Changing a minibinder against an XRE-type DNA-binding protein

The target was an XRE-type DNA-binding protein from Actinomycetes: MRPSVFRVVAKRWDCGWELHIEDVGVTQVKRLNNAEETVRDYIALDRDLDPDSFDVEITPDVGEELGRGIAEAKRATADAERAQERAAKKNRRVAGLLRQAGLSGREIALVLMVSPQRVSQLLSPGDKSGLLRRYGGRDAGREEVPGDKRRLA

The starting binder was an 88-residue minibinder: SEEEFEEELREKVKEIIEENFEKYLREFRRRFRRFRRRRGRRGRRGKSYLELAKQFVKGKFYTLIGEEYPKEIAFKIVDELVDEAFDQ

Backbone model:
């Protein structure tokens, strides 16, 4: 069986997108969201293949200036996601400590300046969130403590 | 003049397309029979016979003529020829 990954470059033009299929040919779509189906049909017709028997890799070619802008935007998004993950880890740790100190979910939400729903998420990661909901209030009691059956909101 | 150049280009492109259209349409029809069998009865969810014919034939002309191909002109001519063939 030939492993088939067909590489496609989508080039913008006045009336849509040219889909340059490496070693196969060129087809087109008006909107890029239709590109994969169109390419699969074209390849299947041209190469007498089952449309679902191969992979398609489509790369939009939007020019160097726009390409750099897109890459920069993707990098900024990734950086924001990493920063958000770090903040979530810190908030989870502090929410757990506040719970151990006896604060309610609403009090924790006020202290952390997040929604009560967010507090519930912060306190529910795996096994520790269930145990942390019970009690806090001892300095030595940062461990899971049996406790209150209150639900976090 | 620019107008004369565009008219000459259109006529040359039309000539190339008309000379090769029936060959590429016959090739499409042959390949479509196998294509349809492989996909089963997906016609209602997939592209129509007409749409697939247009895409296939346009691709063949792009390969024949290359990047200097005046795509807007050529695609319009192909669309018209396929529509005519389908109406017959």
């Amino acid at each position: 069986m030939r492993p088939s990954v067909f590489r496609v470059v989508a080039k913008r033009w006045d009336c849509g997108w040219e889909l340059h299929i490496e070693d196969v040919g060129v087809t087109q779509v008006k909107r890029l969201n239709n590109a994969e189906e169109t390419v699969r049909d074209y390849i299947a017709l041209d190469r007498d293949l089952d449309p679902d028997s191969f992979d398609v890799e489509i790369t939009p070619d939007v020019g160097e200036e726009l390409g750099r802008g897109i890459a920069e935007a993707k990098r900024a998004t990734a950086d924001a996601e990493r920063a958000q993950e770090r903040a979530a880890k810190k908030n989870r740790r502090v929410a757990g400590l506040l719970r151990q100190a006896g604060l309610s979910g609403r009090e924790i939400a006020l202290v952390l300046m997040v929604s009560p729903q967010r507090v519930s998420q912060l306190l529910s990661p795996g096994d520790k969130s269930g145990l942390l909901r019970r009690y806090g209030g001892r300095d030595a009691g940062r461990e899971e403590v049996p406790g209150d059956k209150r639900r976090l909101a | 003049s620019e107008e004369e150049f565009e008219e000459e280009l259109r006529e040359k492109v039309k000539e190339i397309i008309e000379e090769n259209f029936e060959k590429y349409l016959r090739e499409f029809r042959r390949r479509f029979r196998r294509f349809r069998r492989r996909r089963g009865r997906r016609g209602r969810r997939g592209k129509s016979y007409l749409e697939l014919a247009k895409q296939f034939v346009k691709g063949k002309f792009y390969t024949l003529i290359g990047e200097e191909y005046p795509k807007e002109i050529a695609f319009k001519i192909v669309d018209e020829l396929v529509d005519e063939a389908f109406d017959q």

The target site combined a helix carrying D41, Y42, L45 and D46, an acidic loop from D48 to D52, and strands bearing E18, H20 and V24 to Q28, with W13 in a nearby loop. The binder met it with three helices. Binding was never measured, and all structures and outcomes here were computed by a model. Each variant was made from the current lead, initially the starting binder, and compared with it.

1. F35L/Y62Q replaced two aromatic binder residues. F35, in helix 1, had rested against target D41, A44, L45 and P51, and Y62, in helix 2, against target E18, H20 and V26. By the model, the variant was less likely to bind, and it was dropped. It could not be placed reliably, so its contacts were unknown, but losing the rings probably left nonpolar surface uncovered.

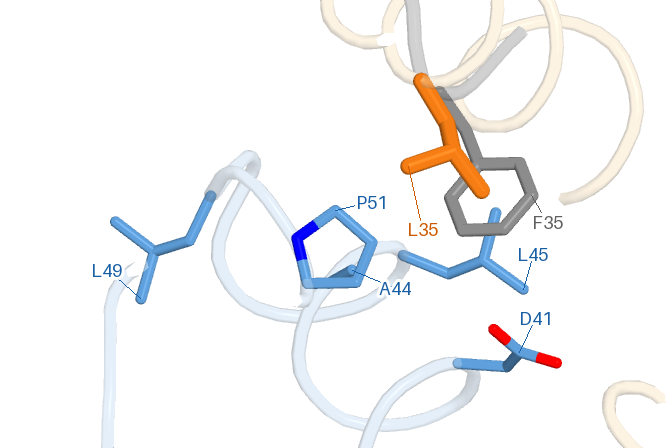
F35L is shown with the old side chain in gray, the new one in orange, and target D41, A44, L45 and P51 in blue. Only one of the repeated predictions is pictured each time, with dashes for its possible hydrogen bonds; some don't hold up in repeat predictions, and the text doesn't count them.

2. F35R/G59L put a charge in place of F35, beside target A44 and L45, and enlarged G59 in helix 2, which had grazed target V26 and Y42. The model made binding far less likely, and the starting binder stayed. No dependable arrangement emerged. Arginine may have suited the nonpolar patch poorly, or leucine may have crowded a close approach.

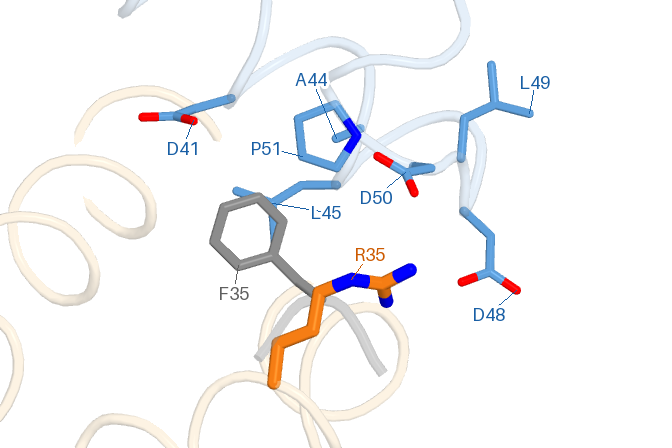
F35R is laid onto the earlier design's pose, near target D41, A44, L45 and P51.

3. F35W/R39M enlarged the ring facing that same patch and removed the salt bridge from R39, in binder helix 1, to target D41. This pair was less likely to bind in the model and was discarded. Its placement was uncertain, leaving an oversized ring and the lost charge pair as possible causes.

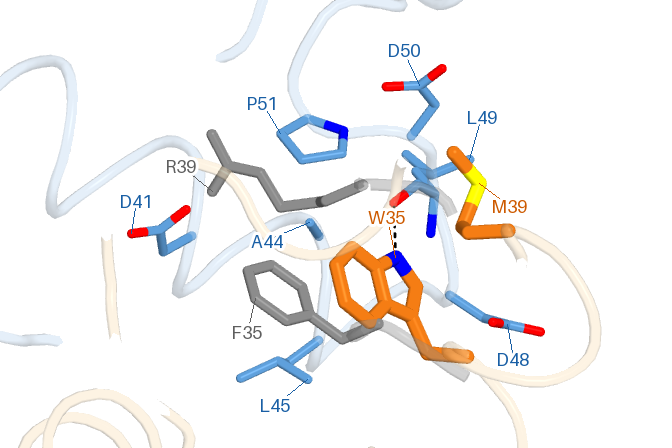
F35W and R39M appear with target D41, A44, L45 and the D48 to P51 loop segment.

4. R34Y/R38P changed two helix 1 arginines that had formed salt bridges with target D48. R38 had also hydrogen-bonded to the D48 backbone and touched target L49 and D50. Predicted binding became less likely, so neither change was kept. The model settled on no clear complex. Both charges were gone, and proline, which lacks a backbone NH, may have distorted the helix.

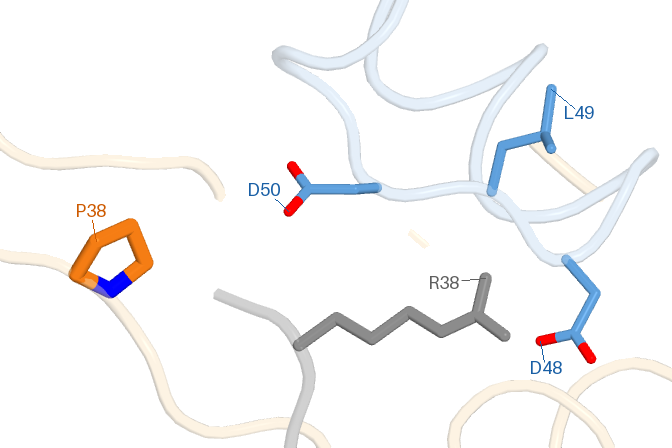
R38P is overlaid on the earlier design's pose beside target D48, L49 and D50.

5. Y62F/E72K removed the hydroxyl from the ring lying against target E18, H20 and V26, and reversed the charge of E72 in helix 3, which had skimmed target W13 and C15. The variant was more likely to bind, by the model, and became the current lead. F62 kept target E18 and V26 but lost H20, while K72 met target C15. A less polar ring beside valine, or less negative charge near an acidic surface, could have helped.

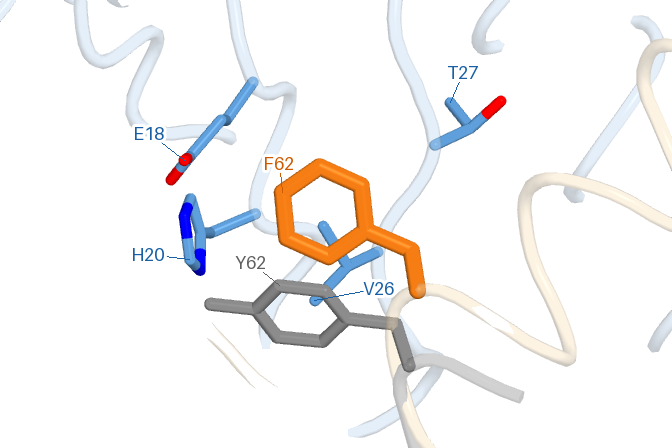
Y62F is shown with target E18, H20, V26 and T27.

6. K60H/K71R altered two binder lysines. K60, in helix 2, had paired with target D46, while K71, in helix 3, had paired with target E18 and leaned on W13. The model judged the result far less likely to bind, and both lysines stayed. No trustworthy contacts could be read. Histidine, shorter and mostly uncharged, was probably a poor partner for D46, though arginine's broader tip might also have fitted badly.

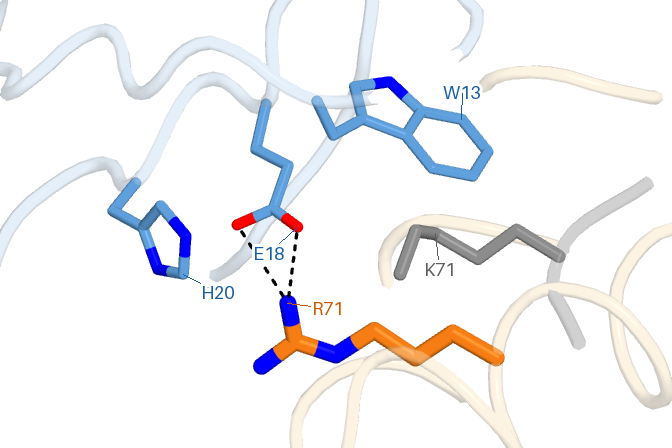
K71R is shown beside target W13, E18 and H20.

7. R38W/K72D exchanged the arginine lying along target D48, L49 and D50 for a large aromatic residue, and the lysine touching target C15 for an acid. Binding was more likely according to the model, and this became the current lead, with F62 retained. W38 gave up the salt bridge and hydrogen bond to D48 but covered the target loop through P51, while D72 only brushed target W13. Binder R42 and R44 gained salt bridges to target D50 and D52, respectively, although binder E27 came near the like-charged target D46. Aromatic rings often sit well against proline, so better loop coverage and the new charge pairs plausibly outweighed the losses.

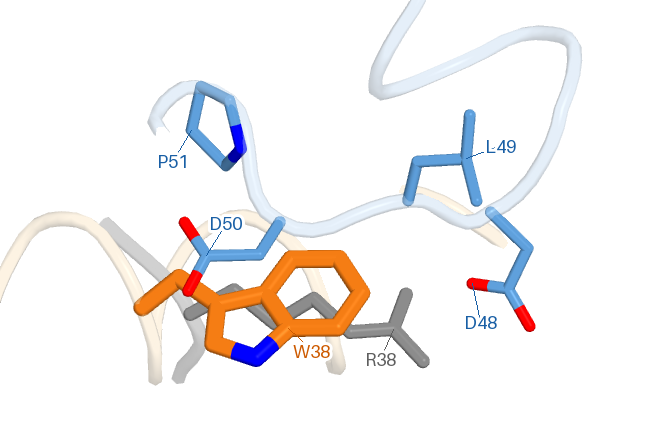
R38W appears with target D48, L49, D50 and P51.

8. G59S/D79N added a small polar side chain where glycine had scarcely reached target V26 and Y42, and neutralized D79 in helix 3, which had no consistent contact. By the model, this variant was far more likely to bind, and it took over as the current lead. S59 hydrogen-bonded to target T27 and nestled against T27 and Y42, whereas N79 only grazed target W13 and Q28. Binder K60 gained target Y42, and F62 traded target E18 for T27 and Q28. Binder K71 and F75 lost target W13 and Q28, respectively. Serine's snug fit offered the simplest explanation, but removing a negative charge may also have mattered.

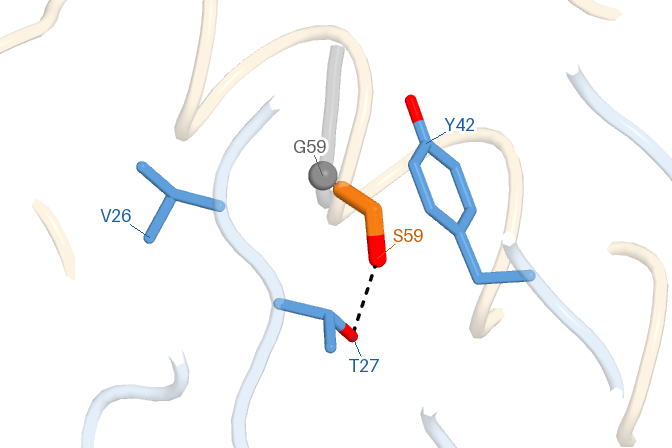
G59S is shown among target V26, T27 and Y42.

9. R31E/W38K changed two helix 1 residues. R31 had hydrogen-bonded to the backbone of target L45 and D46 and touched L45 and D48, while W38 had covered target D48 to P51. The pair came out less likely to bind in the model and was set aside. K38 formed a salt bridge and a backbone hydrogen bond with D48, but E31 lost arginine's hydrogen bonds and brought a negative charge near that same acid. Binder R42 and R44 lost their salt bridges, while R39 gained one to target D41. Repulsion and a looser hold on the loop probably outweighed the gains.

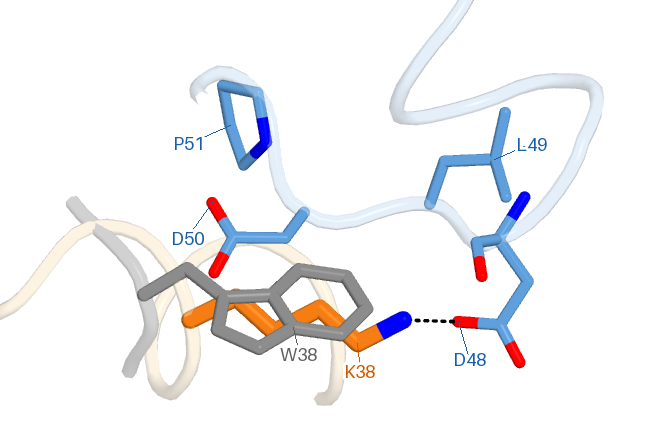
W38K is drawn beside target D48, L49, D50 and P51.

10. F56R/F62Q made two helix 2 positions polar. F56 had lain against target Y42, L45 and D46, and F62 against target V26, T27 and Q28. The modelled likelihood of binding fell sharply, and the current lead stood. R56 formed a salt bridge with D46 and Q62 a hydrogen bond with Q28, but their contacts with Y42, L45, V26 and T27 vanished. The new polar bonds apparently could not replace the surface that the rings had buried.

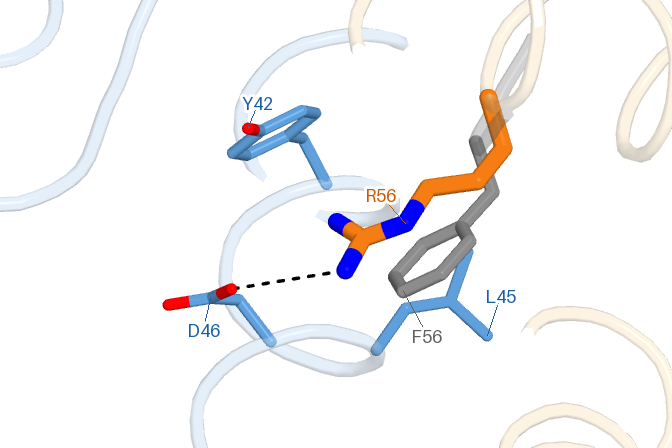
F56R is shown with target Y42, L45 and D46.

11. R44H/S59L replaced the binder loop arginine paired with target D52 and the serine bonded to target T27. This variant was far less likely to bind, by the model, and was rejected. H44 made only glancing contact with target E37, as did L59 with V26, Y42 and D46. Binder R42 lost its salt bridge to target D50 and K47 its hydrogen bond to T38, though R39 gained target D41 and P51. Leucine, bulky and without a hydroxyl, may have unsettled the interface, compounding the lost charge at 44.

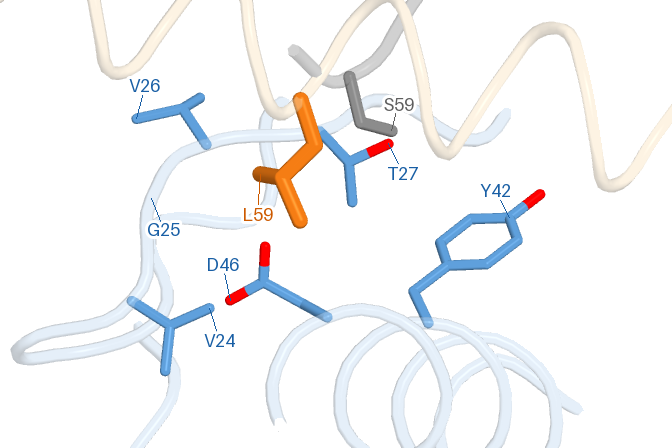
S59L appears with target V26, T27, Y42 and D46.

12. W38N/F62Q substituted amides for the rings covering target D48 to P51 and V26 to Q28. The model found binding far less likely, so both rings were retained. It gave no reliable placement, but smaller polar side chains plausibly weakened two separate parts of the interface at once.

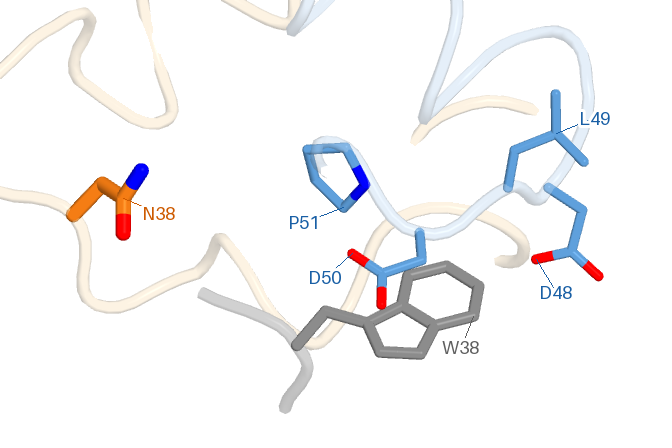
W38N is laid onto the earlier design's pose next to target D48 to P51.

13. R31K/F62Y made conservative changes to the arginine bonded to the backbone of target L45 and D46 and to the ring on target V26, T27 and Q28. The variant was about as likely to bind, by the model, and the current lead remained. Y62 kept the same partners. K31 still touched L45 and bonded to the D46 backbone, and it added a salt bridge to target D48, while binder R44 lost its bridge to target D52. Preserving the charge and the ring seemed sufficient.

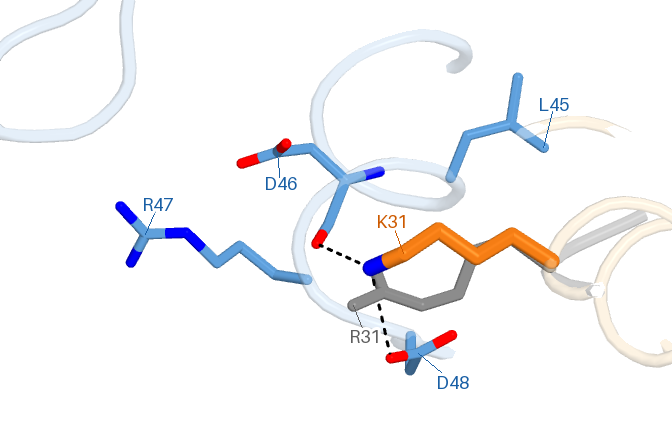
R31K is shown near target L45, D46, R47 and D48.

14. R31I/S59N put a branched nonpolar residue in place of that backbone-binding arginine and enlarged the serine beside target T27 and Y42. Binding became far less likely in the prediction, and neither change was carried forward. N59 kept serine's contacts, including the hydrogen bond, but I31 touched only target L45. Binder R42 lost its salt bridge to target D50, and binder Q55 and F56 lost target T38 and Y42, respectively. The missing backbone bonds at 31, extra bulk at 59, or both could have been responsible.

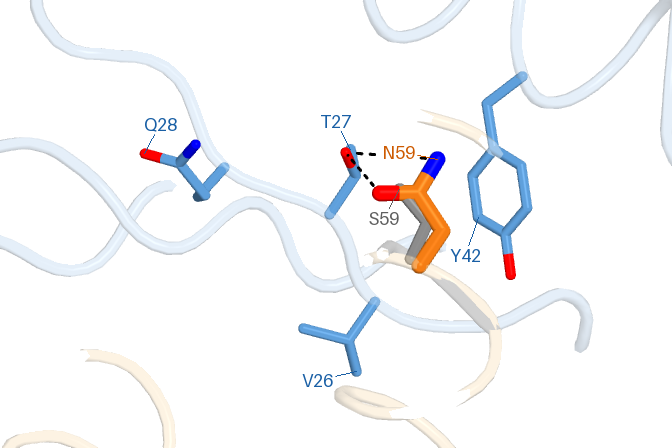
S59N is drawn with target V26, T27, Q28 and Y42.

15. F35R/W38R placed arginines where helix 1 rings had covered target D41, A44, L45 and D48 to P51. The model rated this variant far less likely to bind, and it was dropped. R35 paired with target D41 and touched L45, and R38 bonded to the target L49 backbone, but neither reached P51. Binder K47 gained a salt bridge to target D41, while R42 lost its bridge to D50. Even on this acidic surface, added positive charge seemed a poor substitute for aromatic coverage.

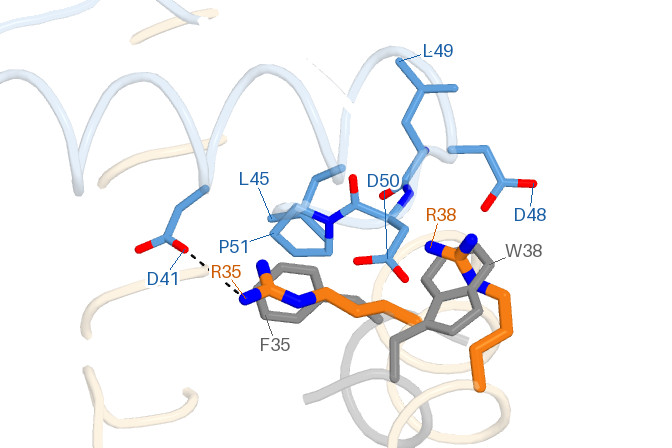
W38R and F35R appear with target D41, L45 and D48 to P51, with the old binder laid onto the new pose.

16. S59M/K71R lengthened the serine bonded to target T27 and replaced the lysine that lay against target E18, near the like-charged target K11. By the model, the result was far less likely to bind, and it was not kept. M59 touched target T27 and Y42 without a hydrogen bond, and R71 moved to target H20. Binder Q55 lost its hydrogen bonds to target T27 and Q28 and its contact with T38. Methionine may have crowded this neighbor, although K71R had also been part of an earlier setback.

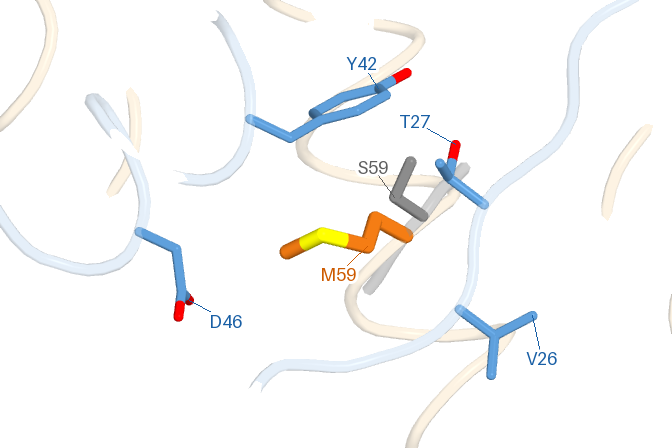
S59M is shown among target V26, T27, Y42 and D46.

The best design overall was variant 8, carrying R38W/G59S/Y62F/E72D/D79N relative to the start. By the model, it was far more likely to bind than the starting binder, and its interface was predicted with confidence.

Its sequence was: SEEEFEEELREKVKEIIEENFEKYLREFRRRFRRFRRWRGRRGRRGKSYLELAKQFVKSKFFTLIGEEYPKDIAFKIVNELVDEAFDQ

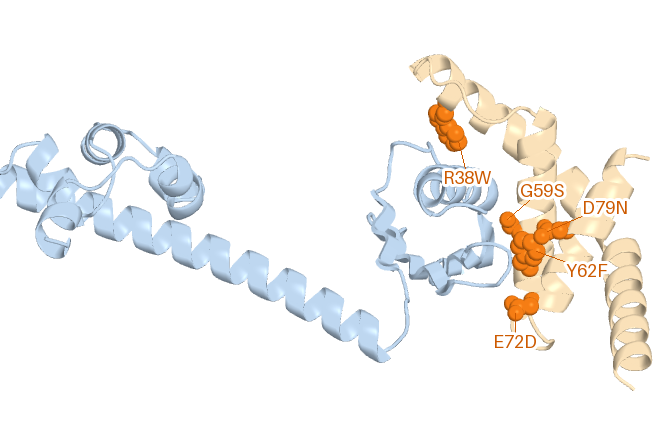
The whole final complex shows the target in pale blue, the binder in pale orange, and the side chains that differ from the start as orange spheres.

Because every variant carried two changes, the preferences of single positions remained inferences. The predictions favored aromatic binder residues across the site: phenylalanines at 35 and 56 around target L45, tryptophan at 38 along target D48 to P51, and phenylalanine or tyrosine at 62 over target V26 to Q28. At 59 they favored serine, small enough to fit beside target Y42 while hydrogen-bonding to T27.

Around this core, the predictions favored positive binder side chains: arginine or lysine at 31 to meet the backbone at the end of the target helix, R42 and R44 toward target D50 and D52, and K60 toward target D46. They argued against bulky residues at 59, acidic or nonpolar residues at 31, proline at 38, and trading the interface rings for polar or charged side chains, even when that created a new salt bridge or hydrogen bond.